# Refining a minibinder against an anti-sigma factor antagonist

The surface this binder covers is mostly helical, a stretch of valines and leucines bordered by polar side chains and loops. It belongs to an anti-sigma factor antagonist from Cyanophyceae, and the sequence shown may be one domain of that protein.

Target: MTSYQNLQTICPETSLTAANAAEFSQLLTQTIRESEVNKILINLKKVELVDSAAVVALVKATRLAKSQGKDLGLVSVNSQVRMVLELTQLDRFVQIYRDEADFLGYRYELMAA

Starting binder, 83 residues: SEEERFKKRVRAFRALLKLSAKNLAKGDKELLEKLDKIAEKYTEKMKKGRNMSPEEILDLRVEAYDELAEVAEEYKKKKKKKQ

The predicted pose of the binder on its target:
């Protein structure tokens, strides 16, 4: 269990496609259901490419997190993956943050100052 | 333009489904043909859905991928039994 700074992070080791989507989706589901903290971050820094399987896994995870009252966010999204999220409309349902501090609220404190 | 943005979304929808089909087929040409037909079916639905909301577009994508995965799984079970 990783509850450091009220955050649990998942960092996939490689691009997310149909080849590994079932394992990824299972990890997301388990993490969301079992997390004792309300903030779950997916760090996509090692993810260079996504296909429909990854988008579907993220849609289902976003809906599950919402049903459990938890926040799901993305960081380290490269330009190619960001374009996929925008073209599939997923960016309207899951927020992309600049970094971990932004997800935890650091950006709001900076704007208020 | 709106028309060009829609065409881009349709192309992306198709490309991402076709990539998933290729990854599910893992070099099996018979399976790839089956999955490509499904991808084309859903791409045609996407083309007819110009006025779909973002949520409806995501629902269609979920439906499309779930069918690809289901057909691929059934095909692999059937092929394993024949061998």
């Amino acid at each position: 269990m990783t509850s450091y700074q009220n955050l649990q992070t998942i960092c996939p080791e490689t691009s997310l496609t149909a080849a590994n989507a079932a394992e990824f989706s299972q990890l997301l589901t388990q993490t969301i259901r079992e997390s004792e903290v309300n903030k779950i971050l997916i760090n996509l820094k090692k993810v260079e490419l996504v296909d429909s399987a990854a988008v579907v896994a993220l849609v289902k995870a976003t809906r599950l997190a919402k049903s459990q009252g938890k926040d799901l966010g993305l960081v380290s999204v490269n330009s190619q993956v960001r374009m996929v999220l925008e073209l599939t409309q997923l960016d309207r349902f899951v927020q992309i943050y600049r970094d971990e501090a932004d997800f935890l609220g650091y950006r709001y404190e900076l704007m208020a100052a | 333009s709106e028309e060009e943005r829609f065409k881009k979304r349709v192309r992306a929808f198709r490309a991402l489904l076709k990539l998933s089909a290729k990854n599910l087929a893992k070099g099996d040409k018979e399976l790839l043909e089956k999955l490509d037909k499904i991808a084309e079916k859903y791409t045609e639905k996407m083309k007819k859905g110009r006025n779909m909301s973002p949520e409806e577009i995501l629902d269609l994508r979920v439906e499309a991928y779930d069918e690809l995965a289901e057909v691929a799984e059934e095909y692999k079970k059937k092929k394993k039994k024949k061998q």

The binder's first helix lies against target D51, S52, A53, V84 and L87, while its third crosses V55, V56 and V59 and reaches R63 and F93. All structures here are modelled, and every binding outcome is a prediction rather than a measurement.

Each candidate makes one substitution in the baseline, the best design so far.

## K82Q

If the binder carries K82Q, it is predicted to bind about as strongly as the baseline. Neither lysine nor glutamine makes a steady target contact from this end of helix 3, so the baseline keeps K82.

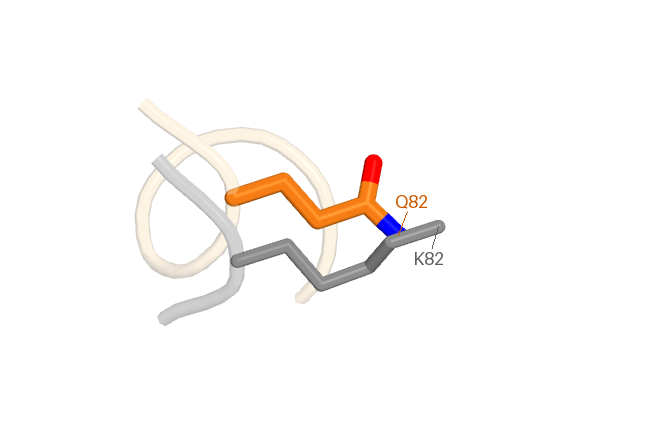
K82Q, with no target residue near enough to draw; close-ups show the old side chain in gray, the new in orange and target residues in blue. These views use one predicted model apiece and draw its polar contacts as dashes; some don't hold up in repeat predictions, and the text doesn't count them.

## S20E

After S20E, predicted affinity is far lower. In helix 1, S20 hydrogen-bonds to target D51 and the backbone of S52 and A53. The candidate has no reliable modelled pose, but glutamate is plausibly too long for this space and repelled by D51.

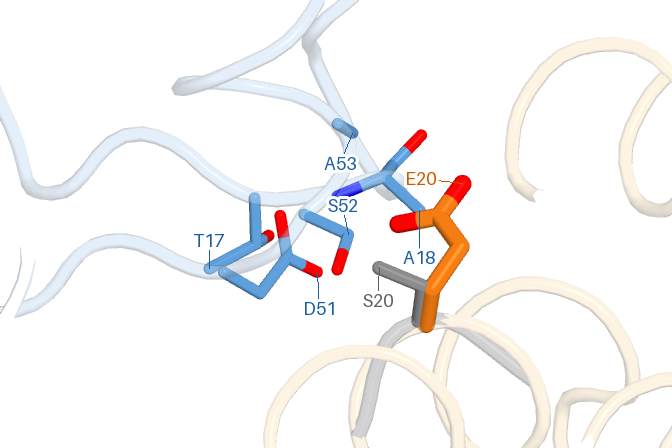
S20E, overlaid on the baseline pose, with target T17, A18, D51, S52 and A53.

## L17F

The L17F candidate is computed to bind on par with the baseline. This helix 1 position keeps its backbone hydrogen bond to target S52, and the ring adds packing there. Losses elsewhere, including binder R61's bond to S52, may offset that gain. L17 stays.

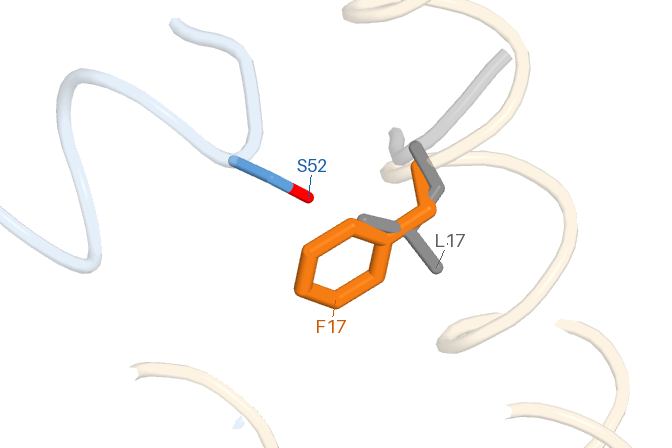
L17F beside target S52.

## E55D

With E55D present, the predicted hold on the target loosens. In helix 3, E55 forms a salt bridge with target R63 and rests against F93. Aspartate retains the charge and the F93 contact but loses the bridge, probably because it is one carbon shorter.

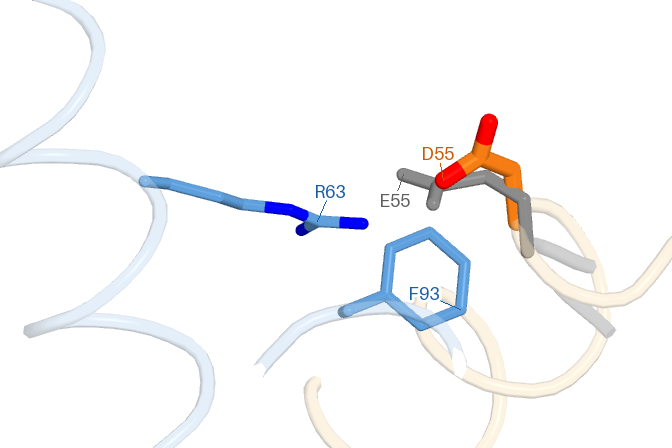
E55D with target R63 and F93.

## L16D

If L16D is introduced, the binder is expected to bind far less strongly. L16 in helix 1 nestles against target D51, S52 and V84. Aspartate contacts only S52, gaining a hydrogen bond, and binder K8 and A12 lose touch with target L87. One bond apparently cannot repay the lost packing and a negative charge near D51.

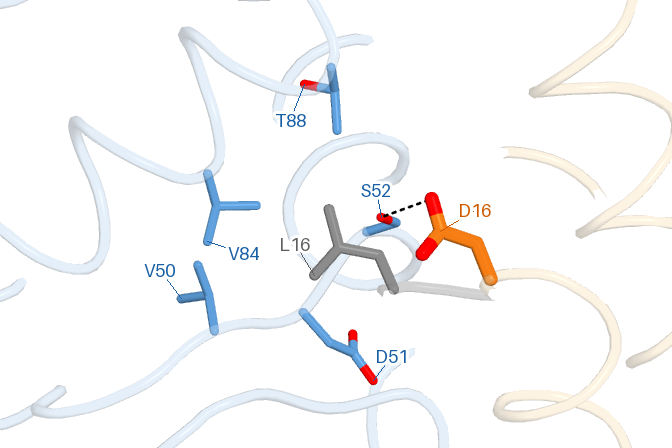
L16D among target V50, D51, S52, V84 and T88.

## E55Y

After E55Y, computed affinity is lower. Tyrosine still meets target F93 but cannot form the salt bridge to R63. Together with E55D, this suggests that the position needs both charge and reach.

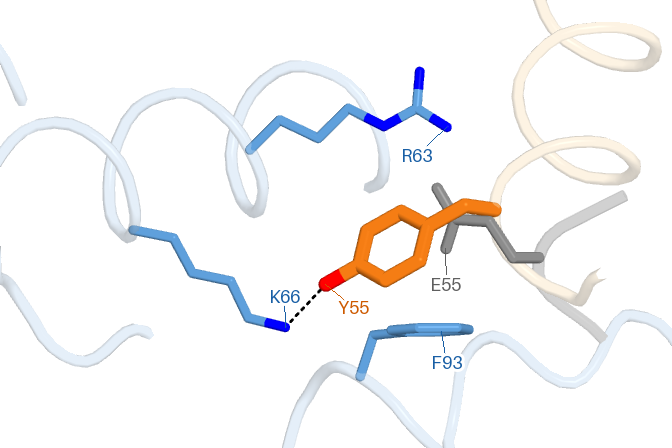
E55Y with target R63, K66 and F93.

## L19M

For L19M, predicted binding is stronger than the baseline's. Leucine at this helix 1 position touches only target D51, whereas methionine also reaches L49, and binder Y65 gains contact with target A18. A longer, flexible nonpolar chain seems to fit this edge better. L19M enters the baseline.

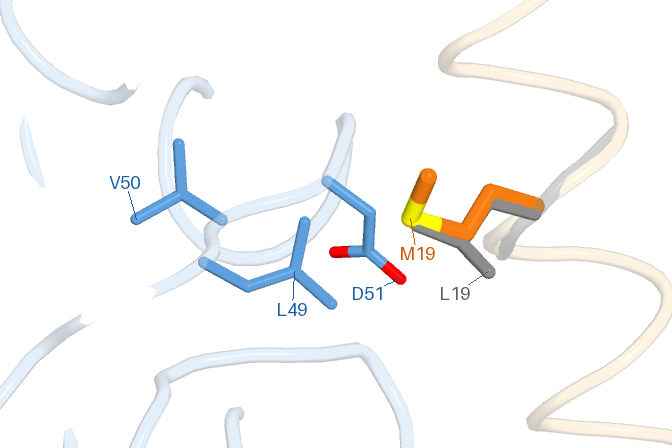
L19M with target L49, V50 and D51.

## A12E

With A12E in place, the modelled hold loosens sharply. Both alanine and glutamate lie against target L87 from helix 1, but in the candidate binder R61 loses its contacts with S52 and V55. A bulky, charged group beside leucine probably disturbs how the binder sits.

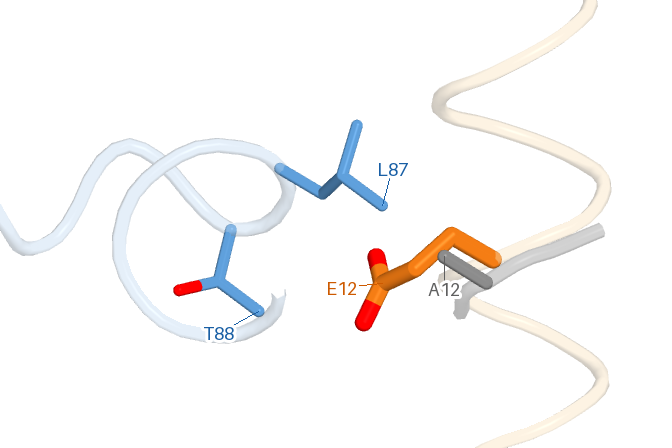
A12E with target L87 and T88.

## L17Y

If the binder takes L17Y, it is predicted to bind less strongly. Tyrosine leans on target S52, but the backbone hydrogen bond to it disappears, as does binder M19's contact with L49. Phenylalanine was tolerated in the earlier baseline, so the added hydroxyl may be the difficulty.

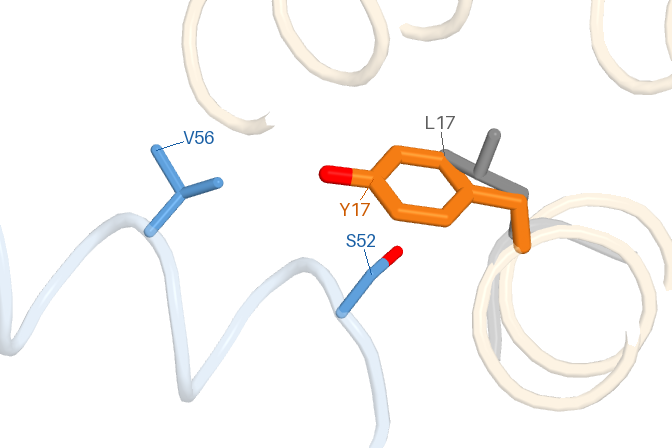
L17Y with target S52 and V56.

## P54N

After P54N, predicted affinity falls steeply. In helix 3, P54 sits against target Q89, R92 and F93. Asparagine keeps only Q89, and binder L58 loses target L90. A polar amide may be a poor replacement for the compact ring at this partly nonpolar patch.

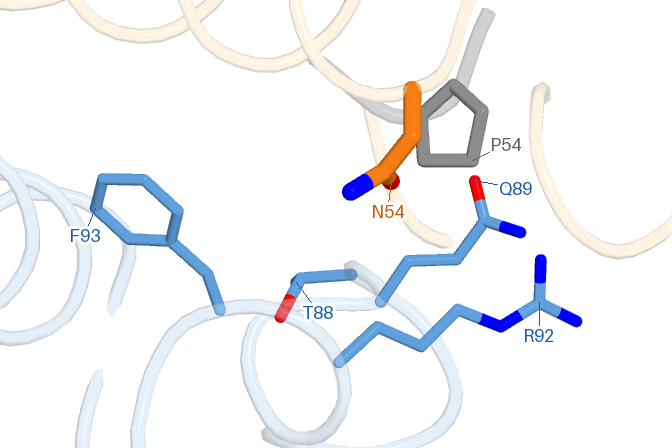
P54N with target T88, Q89, R92 and F93.

## A12N

The A12N candidate is computed to bind more weakly than the baseline. Asparagine still touches target L87, but binder L16 and L17 lose their contacts with S52. Both replacements at position 12 are larger and more polar than alanine, so either property could be responsible.

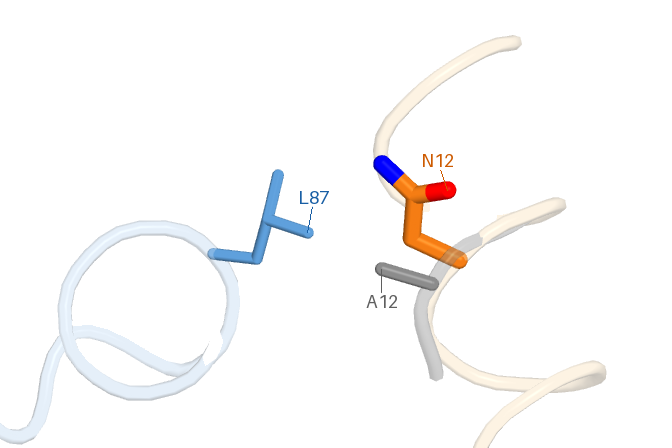
A12N beside target L87.

## Y65F

Provided Y65F is present, the predicted hold is much looser. Phenylalanine meets the same target residues from helix 3 as tyrosine does: A18, A53 and V56. Elsewhere, binder R61's hydrogen bond to S52 and packing on target L49 and L90 are lost. The hydroxyl seems to matter, although its own contacts do not show why.

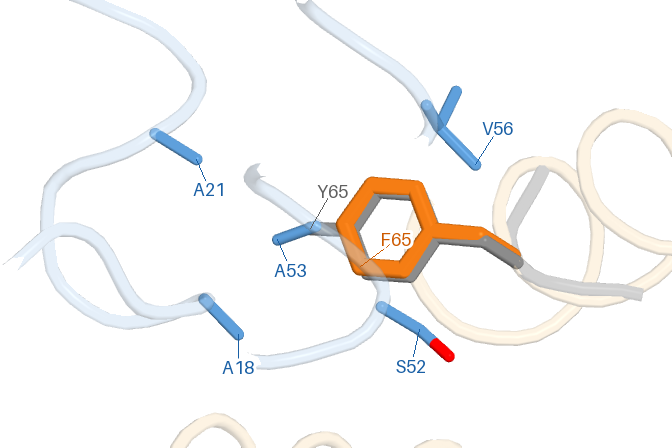
Y65F with target A18, A21, S52, A53 and V56.

## L17V

If L17V is made, the binder is expected to bind far less strongly. Valine only grazes target S52, and the backbone hydrogen bond is gone. Branching close to the backbone makes valine a poorer helix former than leucine, which may distort this segment.

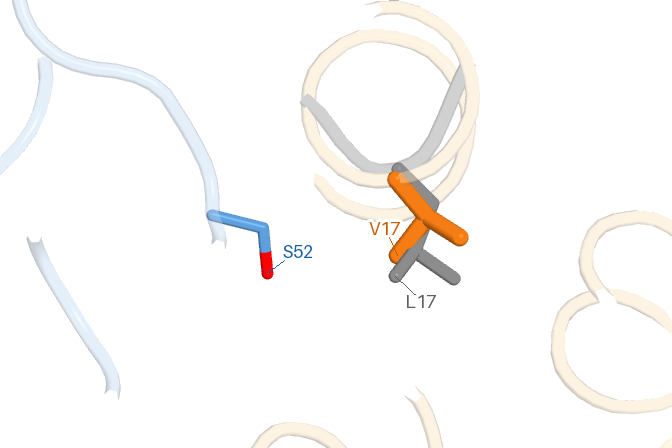
L17V beside target S52.

## M19Q

After M19Q, computed affinity is much lower. Glutamine loses target L49 and scarcely reaches D51, while binder L16, L17 and S20 shed contacts with S52 or A53. Because glutamine resembles methionine in length, nonpolar character is probably what this position needs.

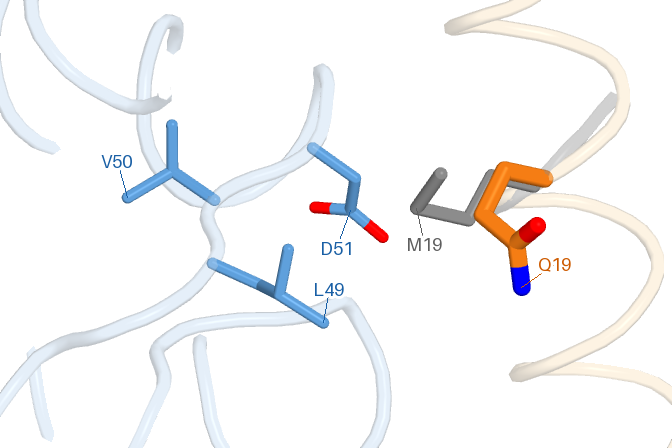
M19Q with target L49, V50 and D51.

## R61L

For R61L, modelled binding is stronger than the baseline's. Arginine in helix 3 hydrogen-bonds to target S52 and lies against V55 and T88. Leucine keeps the packing and gives up the bond, while binder S20 gains one to S52. The likely benefit is filling a largely nonpolar site without burying a charge. R61L joins L19M in the baseline.

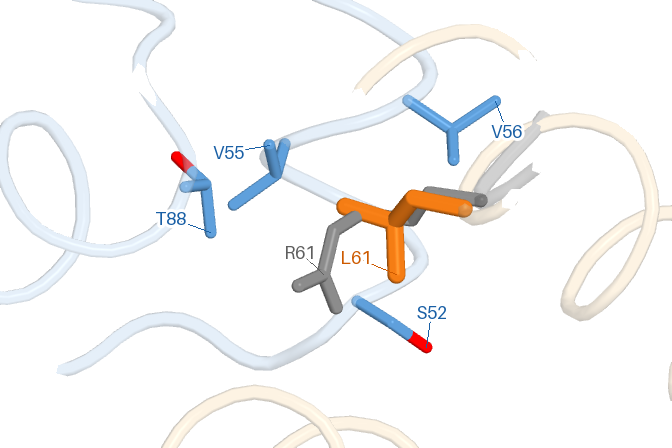
R61L with target S52, V55, V56 and T88.

## P54T

With P54T present, the predicted hold stays about the same. Like asparagine, threonine loses target R92 and F93, but it adds a hydrogen bond to Q89, which may compensate. Proline is therefore not the only workable residue here, though the baseline retains it.

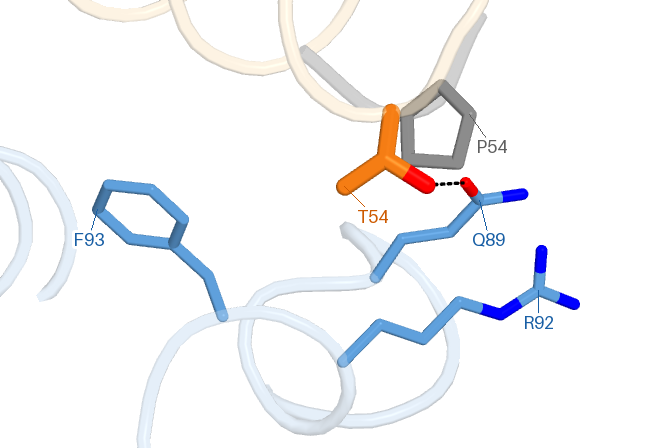
P54T with target Q89, R92 and F93.

## Y65T

If the binder carries Y65T, it is predicted to bind more strongly. Threonine gives up target A18, keeps A53 and V56, and both touches and hydrogen-bonds to S52. Binder L61 also gains target V56, and N23 gains T17. A small side chain with a well-placed hydroxyl appears to allow a closer fit, and Y65T is carried forward.

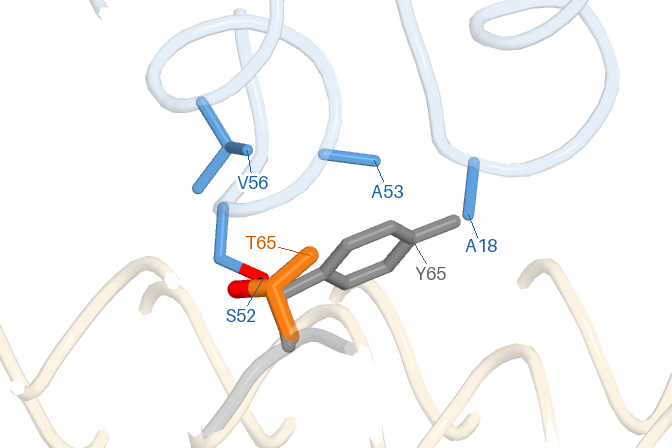
Y65T with target A18, S52, A53 and V56.

## D66G

After D66G, predicted affinity is about the same. Glycine in helix 3 loses aspartate's salt bridge to target K60, and the bridge from binder D59 to R63 also goes. New helix 1 contacts with target L87 and V50 may balance these losses. D66 stays.

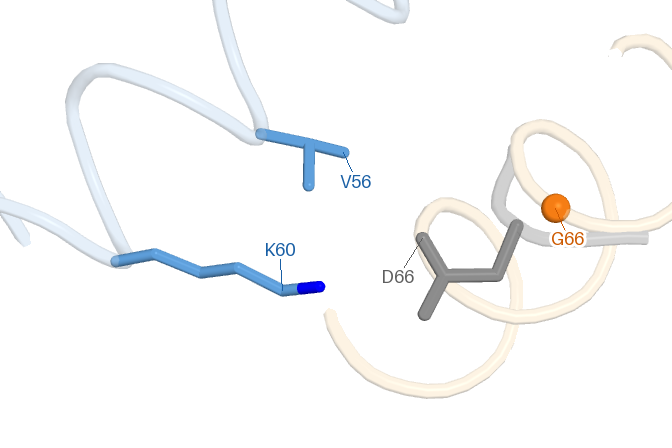
D66G with target V56 and K60.

## The resulting design

The best design combines L19M, R61L and Y65T. It is predicted to bind far more strongly than the starting binder, with a confidently modelled interface.

Final binder: SEEERFKKRVRAFRALLKMSAKNLAKGDKELLEKLDKIAEKYTEKMKKGRNMSPEEILDLLVEATDELAEVAEEYKKKKKKKQ

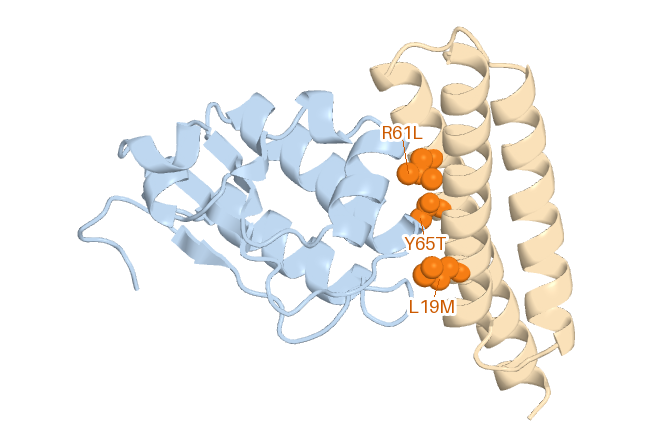
The final complex, with the target pale blue, the binder pale orange and the substituted side chains as orange spheres.

## What this target wants from a binder

The predictions favor small hydroxyl side chains around target D51, S52 and A53. Binder S20 bonds to all three, and T65 approaches S52 from the other helix.

Around this polar center, they favor nonpolar packing: alanine at binder position 12 against target L87, leucine at 16 against V84, and leucine at 61 against V55 and V56. Methionine is preferred at 19, although its L49 contact is absent from the final model. Binder L58 and V62 also cover the nonpolar face but are untested.

At the rim, the models prefer glutamate at binder position 55 to reach target R63, while the salt bridge from 66 appears dispensable. Position 54 accepts proline or threonine, and 17 leucine or phenylalanine.

The substitutions predicted to weaken binding are acids at 16 or 20 near target D51, larger polar residues at 12, glutamine at 19, valine or tyrosine at 17, asparagine at 54, aspartate or tyrosine at 55, and phenylalanine at 65.